# Refining a nanobody against Topoisomerase I damage affected protein 2

The target is Topoisomerase I damage affected protein 2 from Triparma, or possibly one domain of it.

Target sequence: MPPSSSAPDNSSCYNFPALIDFAESVIQDSIVNTLEGKEYDDKRVSTQTNSINSDISKQLSASCPNFKYLVSTLIVKTSEDKPANIVQSVGGTWTEGCDGVVDLTWESESMSCVVTVIGVLQ

Starting nanobody, numbered sequentially along the chain: QVKLQQSGGGLVQPGGSLRLSCAASESISGPYSMGWYRQAPGNQRELVATISKEGVAAYADSVKGRFTISRDNAKNTVYLQMNNLEPGDTAVYYCNLNKRLGGNRLRRYWGQGTQVTVSS

In silico complex, binder last:
Amino acid sequence: MPPSSSAPDNSSCYNFPALIDFAESVIQDSIVNTLEGKEYDDKRVSTQTNSINSDISKQLSASCPNFKYLVSTLIVKTSEDKPANIVQSVGGTWTEGCDGVVDLTWESESMSCVVTVIGVLQ
Amino acid sequence: QVKLQQSGGGLVQPGGSLRLSCAASESISGPYSMGWYRQAPGNQRELVATISKEGVAAYADSVKGRFTISRDNAKNTVYLQMNNLEPGDTAVYYCNLNKRLGGNRLRRYWGQGTQVTVSS
Repeated sequence: MPPSSSAPDNSSCYNFPALIDFAESVIQDSIVNTLEGKEYDDKRVSTQTNSINSDISKQLSASCPNFKYLVSTLIVKTSEDKPANIVQSVGGTWTEGCDGVVDLTWESESMSCVVTVIGVLQ
Repeated sequence: QVKLQQSGGGLVQPGGSLRLSCAASESISGPYSMGWYRQAPGNQRELVATISKEGVAAYADSVKGRFTISRDNAKNTVYLQMNNLEPGDTAVYYCNLNKRLGGNRLRRYWGQGTQVTVSS
């Protein structure tokens, strides 16, 4: 039998840039599951951000345990006359081609959510 | 508007195999990623696998080694080969396409779903 392509399927676990599509799906799912259909609420945002951070790191670690993951979630209250003007940059010293960063912005009528995931190969 | 048409699925015994297909109505060689999700009754829809336009696959831990995602860009189709199926794999499977918009936003498209049932 010829070698299966399933063996190279773990290539995303050796460099974070190859994992980005998977990470984006995990991020989007976590934001939607936590925030969709809800209004911004000062009493809930701390719990919501913690839940998103925990959910993403747990899922990514289970699928690709070769990385340390840093997850940051920002929720900003918005409205029609107060849209979010967020500029975020992430910097650091890391190993090009192995480590990386991905972020995703999600918006609703009452809030904007930006999630950043940094993956550092262990 | 992208439309996703799924095929495959059905009833199979434990240890069996199935192949799911998902054809897109437009070229998938653009700024897209493709994937598969599944949803068992009473559960949230869960990510199973993704594949980049370059063909790099990633899998949820629960299916690693048993499932293989692949794509044929000429046919605008993504596949999920499911081997060594277990009763816990019973679910409705959904094809997913993520279109990257400007910046860091995604727009999501879904296929109609296909039932996979693993039962003796």

All structures and effects on binding described here come from computation, not from experiment.

## Trial 1: Arg105→Lys

Arg105, in the binder's CDR3 loop, rests against target Thr105 and forms a salt bridge with target Glu107, both strand residues. Replacing it with lysine is expected to enhance affinity, and the variant becomes the current lead. Lysine keeps both interactions and also packs against Glu107, so its slimmer charged tip may fit the strand better.

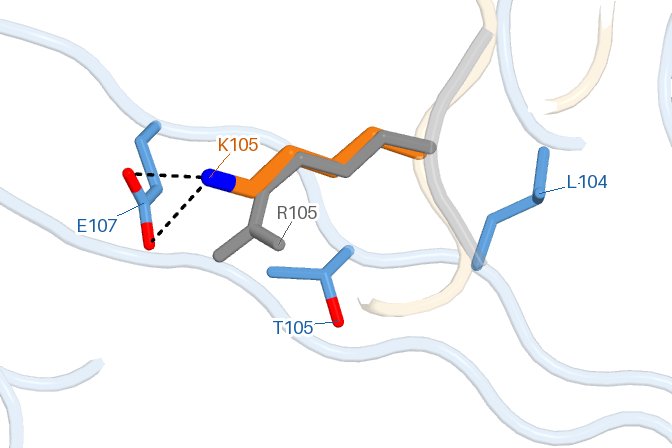
Arg105→Lys, with the old side chain in gray, the new one in orange, and target Leu104, Thr105 and Glu107 in blue. Throughout, dashed lines are the polar contacts of just the one model drawn; the text counts only contacts that most of the models share.

## Trial 2: Val56→Phe and Ala58→Val

In CDR2, Val56 touches target Ser12 and Ala58 touches target Phe22. Enlarging both is expected to help, and both replacements are carried forward. Phe56 lies against target Ala18, while Val58 reaches target Leu19 as well as Phe22. Better coverage of this hydrophobic helical surface is the likely reason, although this trial cannot divide the credit.

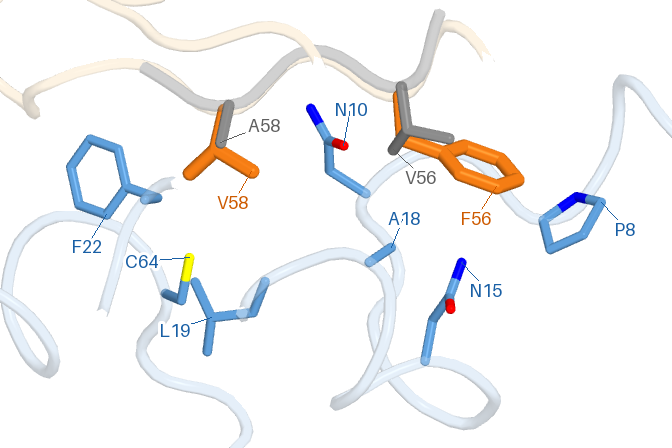
Val56→Phe and Ala58→Val, with target residues including Ala18, Leu19 and Phe22.

## Trial 3: Ala57→Pro

Ala57 of CDR2 only grazes target Asn10. With proline here, predicted affinity is about the same, so the current lead stands. Pro57 brushes target Ser12, and binder Arg100 gains packing against target Glu24. Position 57 seems to add little directly to the interface.

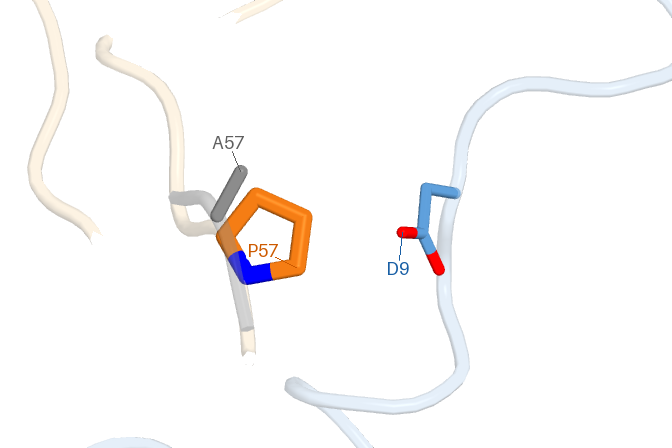
Ala57→Pro near target Asp9.

## Trial 4: Tyr32→Asn

Tyr32, in CDR1, has no persistent contact with the target. Asparagine is expected neither to help nor to hurt, and it is not adopted. It makes no lasting contact either, which probably explains why the aromatic ring is dispensable.

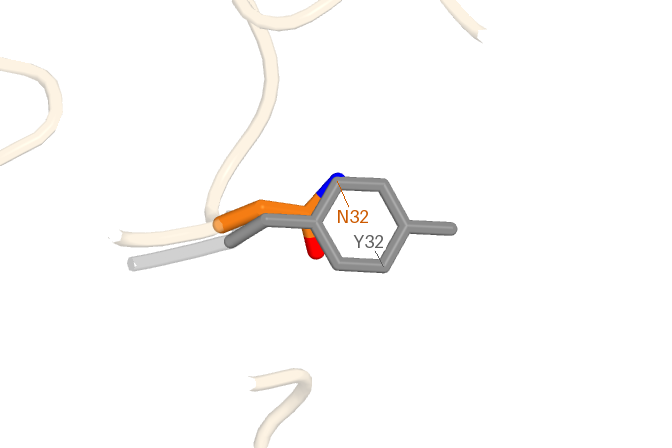
Tyr32→Asn, with no target residue close enough to draw.

## Trial 5: Arg100→Trp

Arg100 of CDR3 forms salt bridges with Asp21 and Glu24 on the target helix. Tryptophan is expected to reduce affinity sharply, and arginine stays. The variant has no reliably predicted binding orientation. A bulky, neutral ring cannot balance two carboxylates, so lost charge pairing, crowding or both may be responsible.

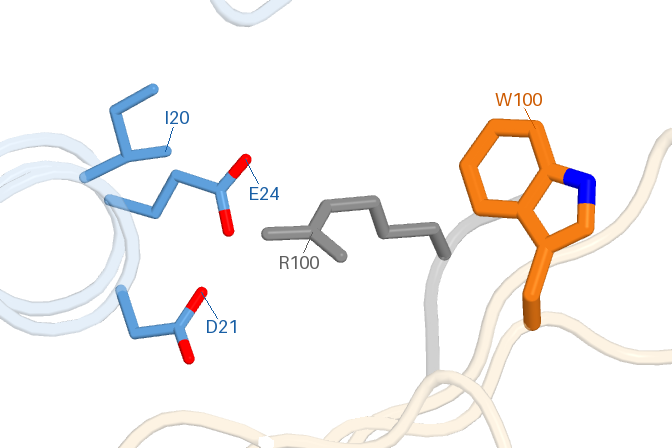
Arg100→Trp laid onto the earlier design's pose, beside target Ile20, Asp21 and Glu24.

## Trial 6: Phe56→Tyr and Arg108→Ile

Binder Phe56 covers target Ala18, while Arg108 of CDR3 lies against target Gln28 and pairs with target Asp29. Together the replacements are expected to hurt badly, and neither is kept. The binder can no longer be placed with confidence. Isoleucine removes a charge and tyrosine adds a hydroxyl at a hydrophobic contact, but their effects cannot be separated here.

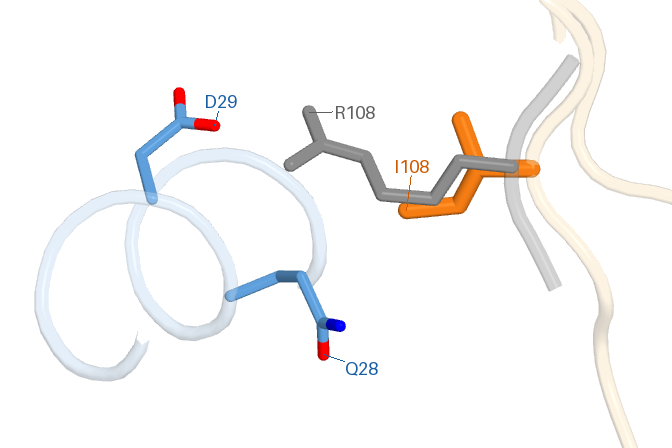
Arg108→Ile superimposed on the earlier design's pose, with target Gln28 and Asp29.

## Trial 7: Leu106→Tyr

Leu106 of CDR3 sits between the target's helix and strand, touching Glu24, Gln28 and Leu104. Tyrosine is expected to reduce affinity, so leucine is retained.

Tyr106 touches the same three residues and adds a hydrogen bond to Glu24, but neighboring contacts shift. Binder Asn98 trades its hydrogen bond with target Ser25 for one with Gln28, to which binder Arg108 also bonds. Binder Lys105 loses its packing against target Thr105 and Glu107. The larger ring apparently disturbs more than the new hydrogen bonds repay.

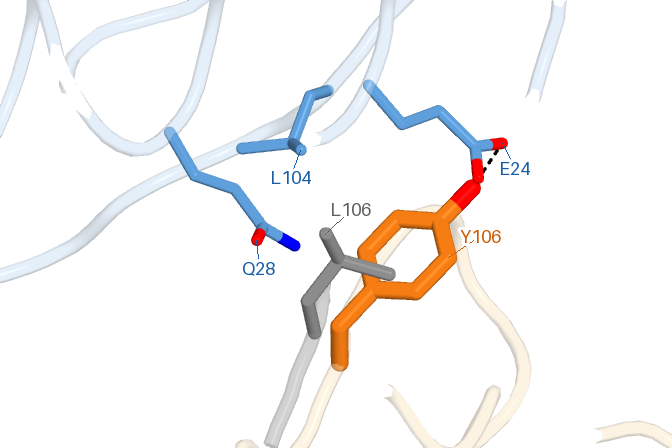
Leu106→Tyr among target Glu24, Gln28 and Leu104.

## Trial 8: Asn98→Lys and Arg108→Gln

In CDR3, Asn98 hydrogen-bonds to target Ser25, and Arg108 engages target Gln28 and Asp29. The double replacement is expected to leave affinity about level, and the current lead is unchanged. Lys98 keeps the bond to Ser25 and adds packing there, whereas Gln108 makes no salt bridge and only skims Gln28. The new lysine may offset the positive charge lost near this acidic helix.

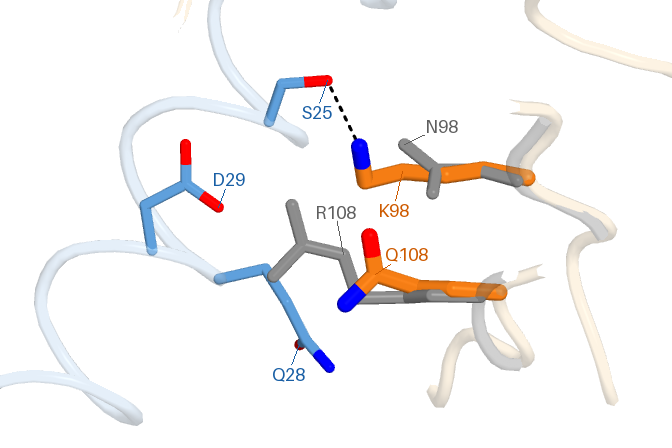
Asn98→Lys and Arg108→Gln facing target Ser25, Gln28 and Asp29.

## Trial 9: Ser52→Ala

Ser52 of CDR2 makes marginal contact with target Asp21. No appreciable change in affinity is expected from alanine, and serine remains. Ala52 makes the same faint contact, suggesting that the hydroxyl contributes little.

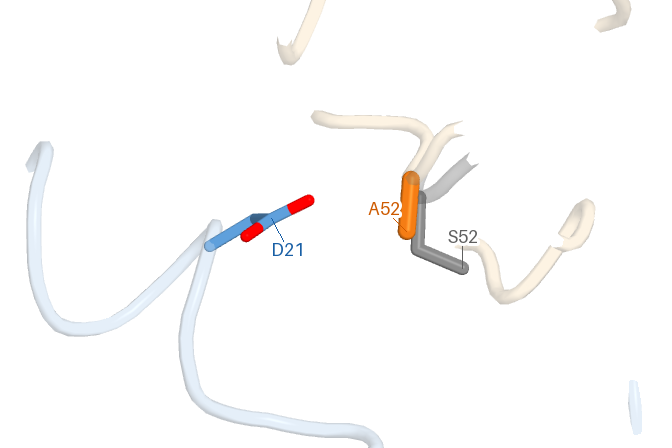
Ser52→Ala beside target Asp21.

## Trial 10: Val58→Ala

This replacement restores the starting residue where binder Val58 touches target Leu19 and Phe22. The predicted effect is neutral, so the current lead keeps valine. Ala58 holds Phe22 but loses Leu19, while binder Ala57 gains a backbone hydrogen bond to target Ser12. Since Phe56 is still present, it probably supplies most of the gain in trial 2.

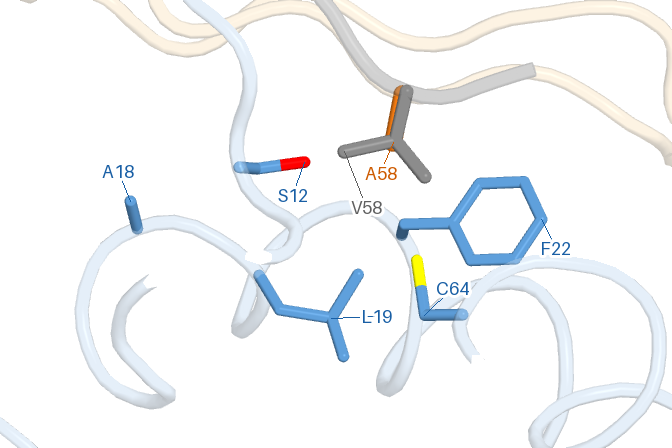
Val58→Ala, with target residues including Ser12, Leu19 and Phe22.

## Trial 11: Arg100→Asn

Binder Arg100, the partner of target Asp21 and Glu24, now gives way to a small polar amide. This is expected to hurt severely, and it is set aside. No dependable model of the complex emerges. Because asparagine is smaller than arginine, lost charge and reach explain this result and trial 5 better than crowding does.

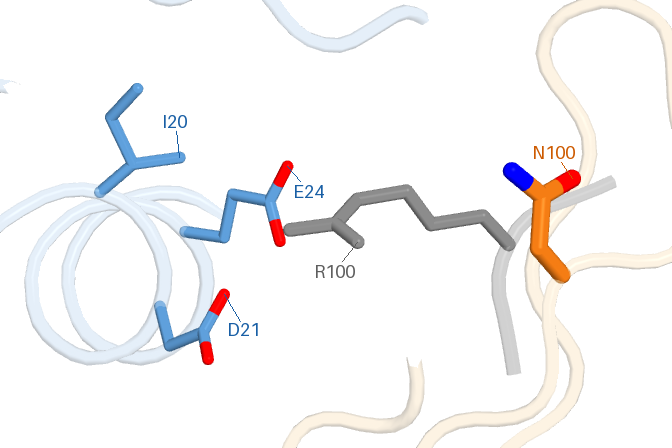
Arg100→Asn laid onto the earlier design's pose, near target Ile20, Asp21 and Glu24.

## Trial 12: Arg100→Gly

Glycine removes the binder side chain that bridges target Asp21 and Glu24. A large loss of affinity is expected, and Arg100 is kept. Again the binding orientation is uncertain. Glycine may also loosen the loop, but all three replacements at this position share the loss of positive charge.

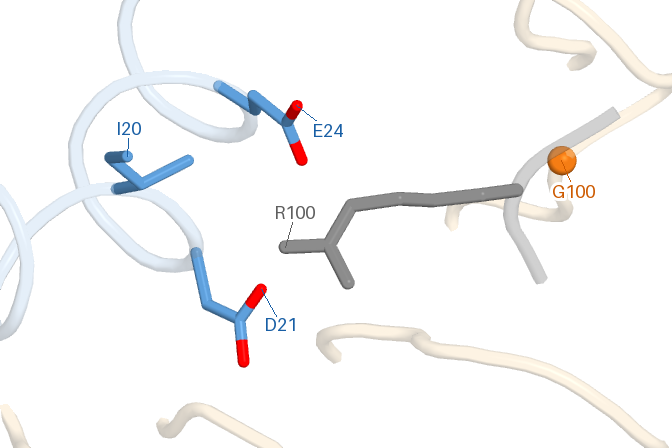
Arg100→Gly with target Ile20, Asp21 and Glu24.

## Trial 13: Thr50→Ser

Thr50 of CDR2 rests against target Phe22. Removing its methyl group is expected to reduce affinity, so threonine stays.

Ser50 still touches Phe22, but contacts move elsewhere. Binder Ser52 packs against target Asp21, and binder Lys53 gains a salt bridge and a backbone hydrogen bond to it. Meanwhile, binder Leu47 and Asn98 lose their packing and hydrogen bond, respectively, with target Ser25, and binder Asp61 stops packing against target Ala62. The methyl may help seat the whole binder on the helix.

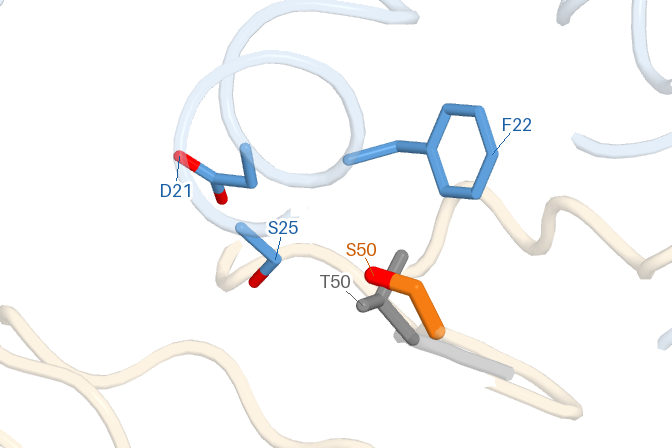
Thr50→Ser beside target Asp21, Phe22 and Ser25.

## Trial 14: Ser33→Asn and Ala57→Gln

Ser33 of CDR1 lies against target Asp21, and binder Ala57 grazes target Asn10. The pair is expected to hurt and is not carried forward. Asn33 keeps the Asp21 contact and adds a hydrogen bond to target Glu24, while Gln57 finds no stable partner. These contacts do not explain the loss or show which replacement causes it.

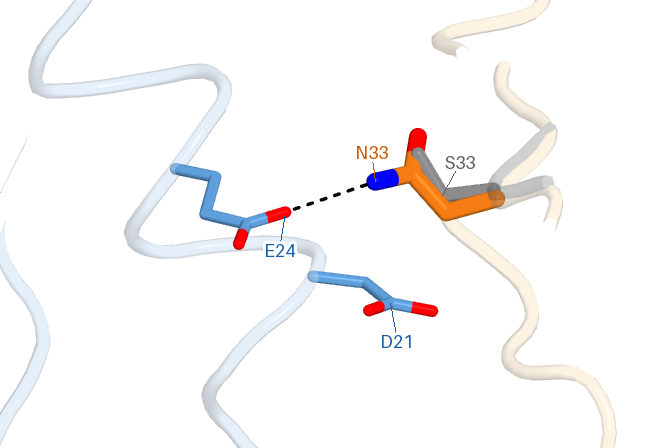
Ser33→Asn with target Asp21 and Glu24.

## Trial 15: Arg108→Asn

Binder Arg108, which meets target Gln28 and Asp29, is here replaced on its own. Asparagine is expected to reduce affinity, leaving the current lead in place.

The binder is modelled in a different orientation. Asn108 hydrogen-bonds to target Glu36, touches target Trp106 and Ser108, and pairs backbone to backbone with target Glu107. Positive charge near Asp29 may help hold the original arrangement. That would fit trial 6, where the charge is also lost, and trial 8, where Lys98 could substitute for it.

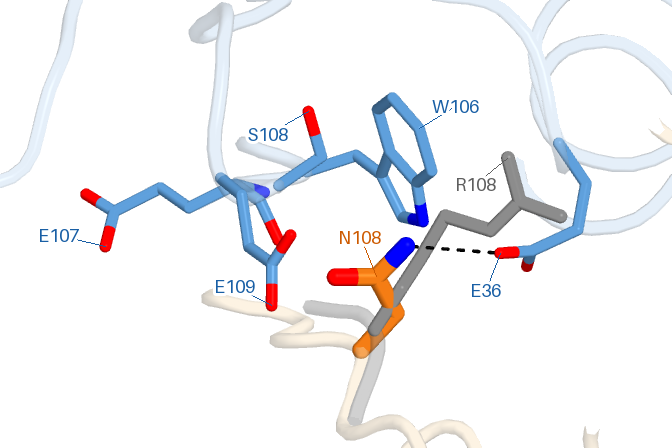
Arg108→Asn with the old binder laid onto the new pose, near target Glu36, Trp106, Glu107 and Ser108.

## Trial 16: Lys99→Leu

Lys99 lies in CDR3 between Asn98 and Arg100 and has no sustained target contact. Leucine is expected to enhance affinity, and this variant becomes the current lead. Leu99 has no sustained contact either, so direct interactions do not explain the gain. An effect on the shape of the loop is one possibility.

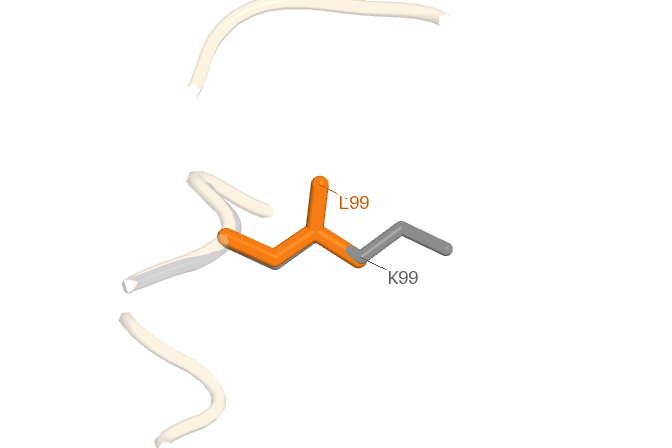
Lys99→Leu, with no target residue near enough to show.

## Trial 17: Ala57→Pro

In the current lead, binder Ala57 has no consistent target contact. Proline in this background is expected to make little difference, and alanine is retained. Pro57 brushes target Asn10. Binder Ser52 and Lys53 gain contacts with target Asp21, including a salt bridge from the lysine, while binder Asp61 loses a backbone hydrogen bond to target Ser63. These changes may roughly cancel.

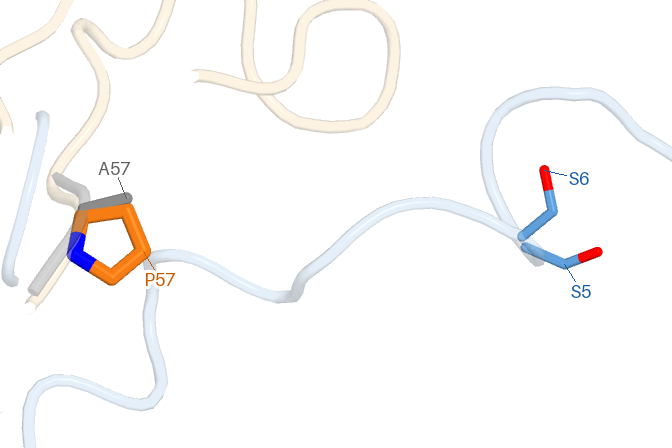
Ala57→Pro near target Ser5 and Ser6.

## The resulting design

The best design carries Val56→Phe, Ala58→Val, Lys99→Leu and Arg105→Lys. It is expected to bind far better than the starting nanobody, and its interface is predicted with confidence.

Final sequence: QVKLQQSGGGLVQPGGSLRLSCAASESISGPYSMGWYRQAPGNQRELVATISKEGFAVYADSVKGRFTISRDNAKNTVYLQMNNLEPGDTAVYYCNLNLRLGGNKLRRYWGQGTQVTVSS

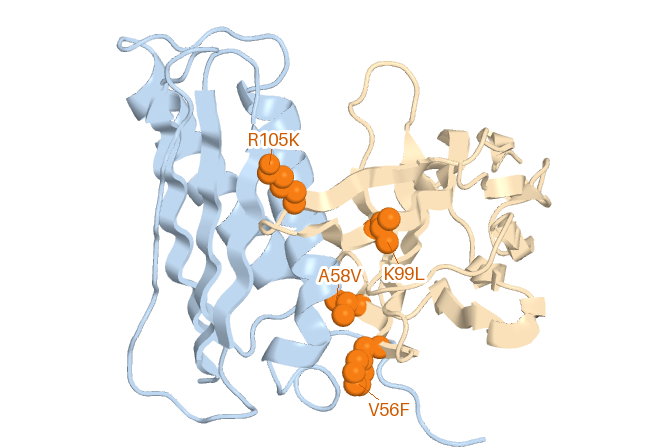
The whole final complex, with the target in pale blue, the binder in pale orange, and side chains that differ from the start as orange spheres.

## What this target wants from a binder

The predictions favor long, positively charged side chains opposite the target's acidic residues. Binder Arg100 is the clearest case, pairing with target Glu24 in the final model and also with Asp21 in earlier ones. Arg108 pairs with target Asp29, and lysine is preferred over arginine at binder position 105, opposite target Glu107.

They also favor closely fitting nonpolar groups. Binder Phe56 covers target Ala18, while Leu47, Thr50 and Val58 gather around target Phe22, with alanine serving about as well at 58. Leu106 suits the space between helix and strand better than tyrosine. Leucine is also favored over lysine at binder position 99, despite lacking a steady contact.

Polar contacts complete the modelled interface. Binder Asn98 bonds to target Ser25, Tyr37 to target Asp29, and Asn104 to target Asp103 and Thr105, while Tyr59, Asp61 and Lys64 bond to target Ser63. Of these binder positions, only 98 is varied in the trials. Binder Glu54 lies close to the like charge of target Asp21, a possible weakness that remains untested.

The predictions argue against neutral residues at binder position 100, removing the charge at 108 without compensation, a bulky ring at 106, and trimming Thr50 to serine. They favor preserving the overall fit, since several variants gain a hydrogen bond yet are expected to bind more weakly.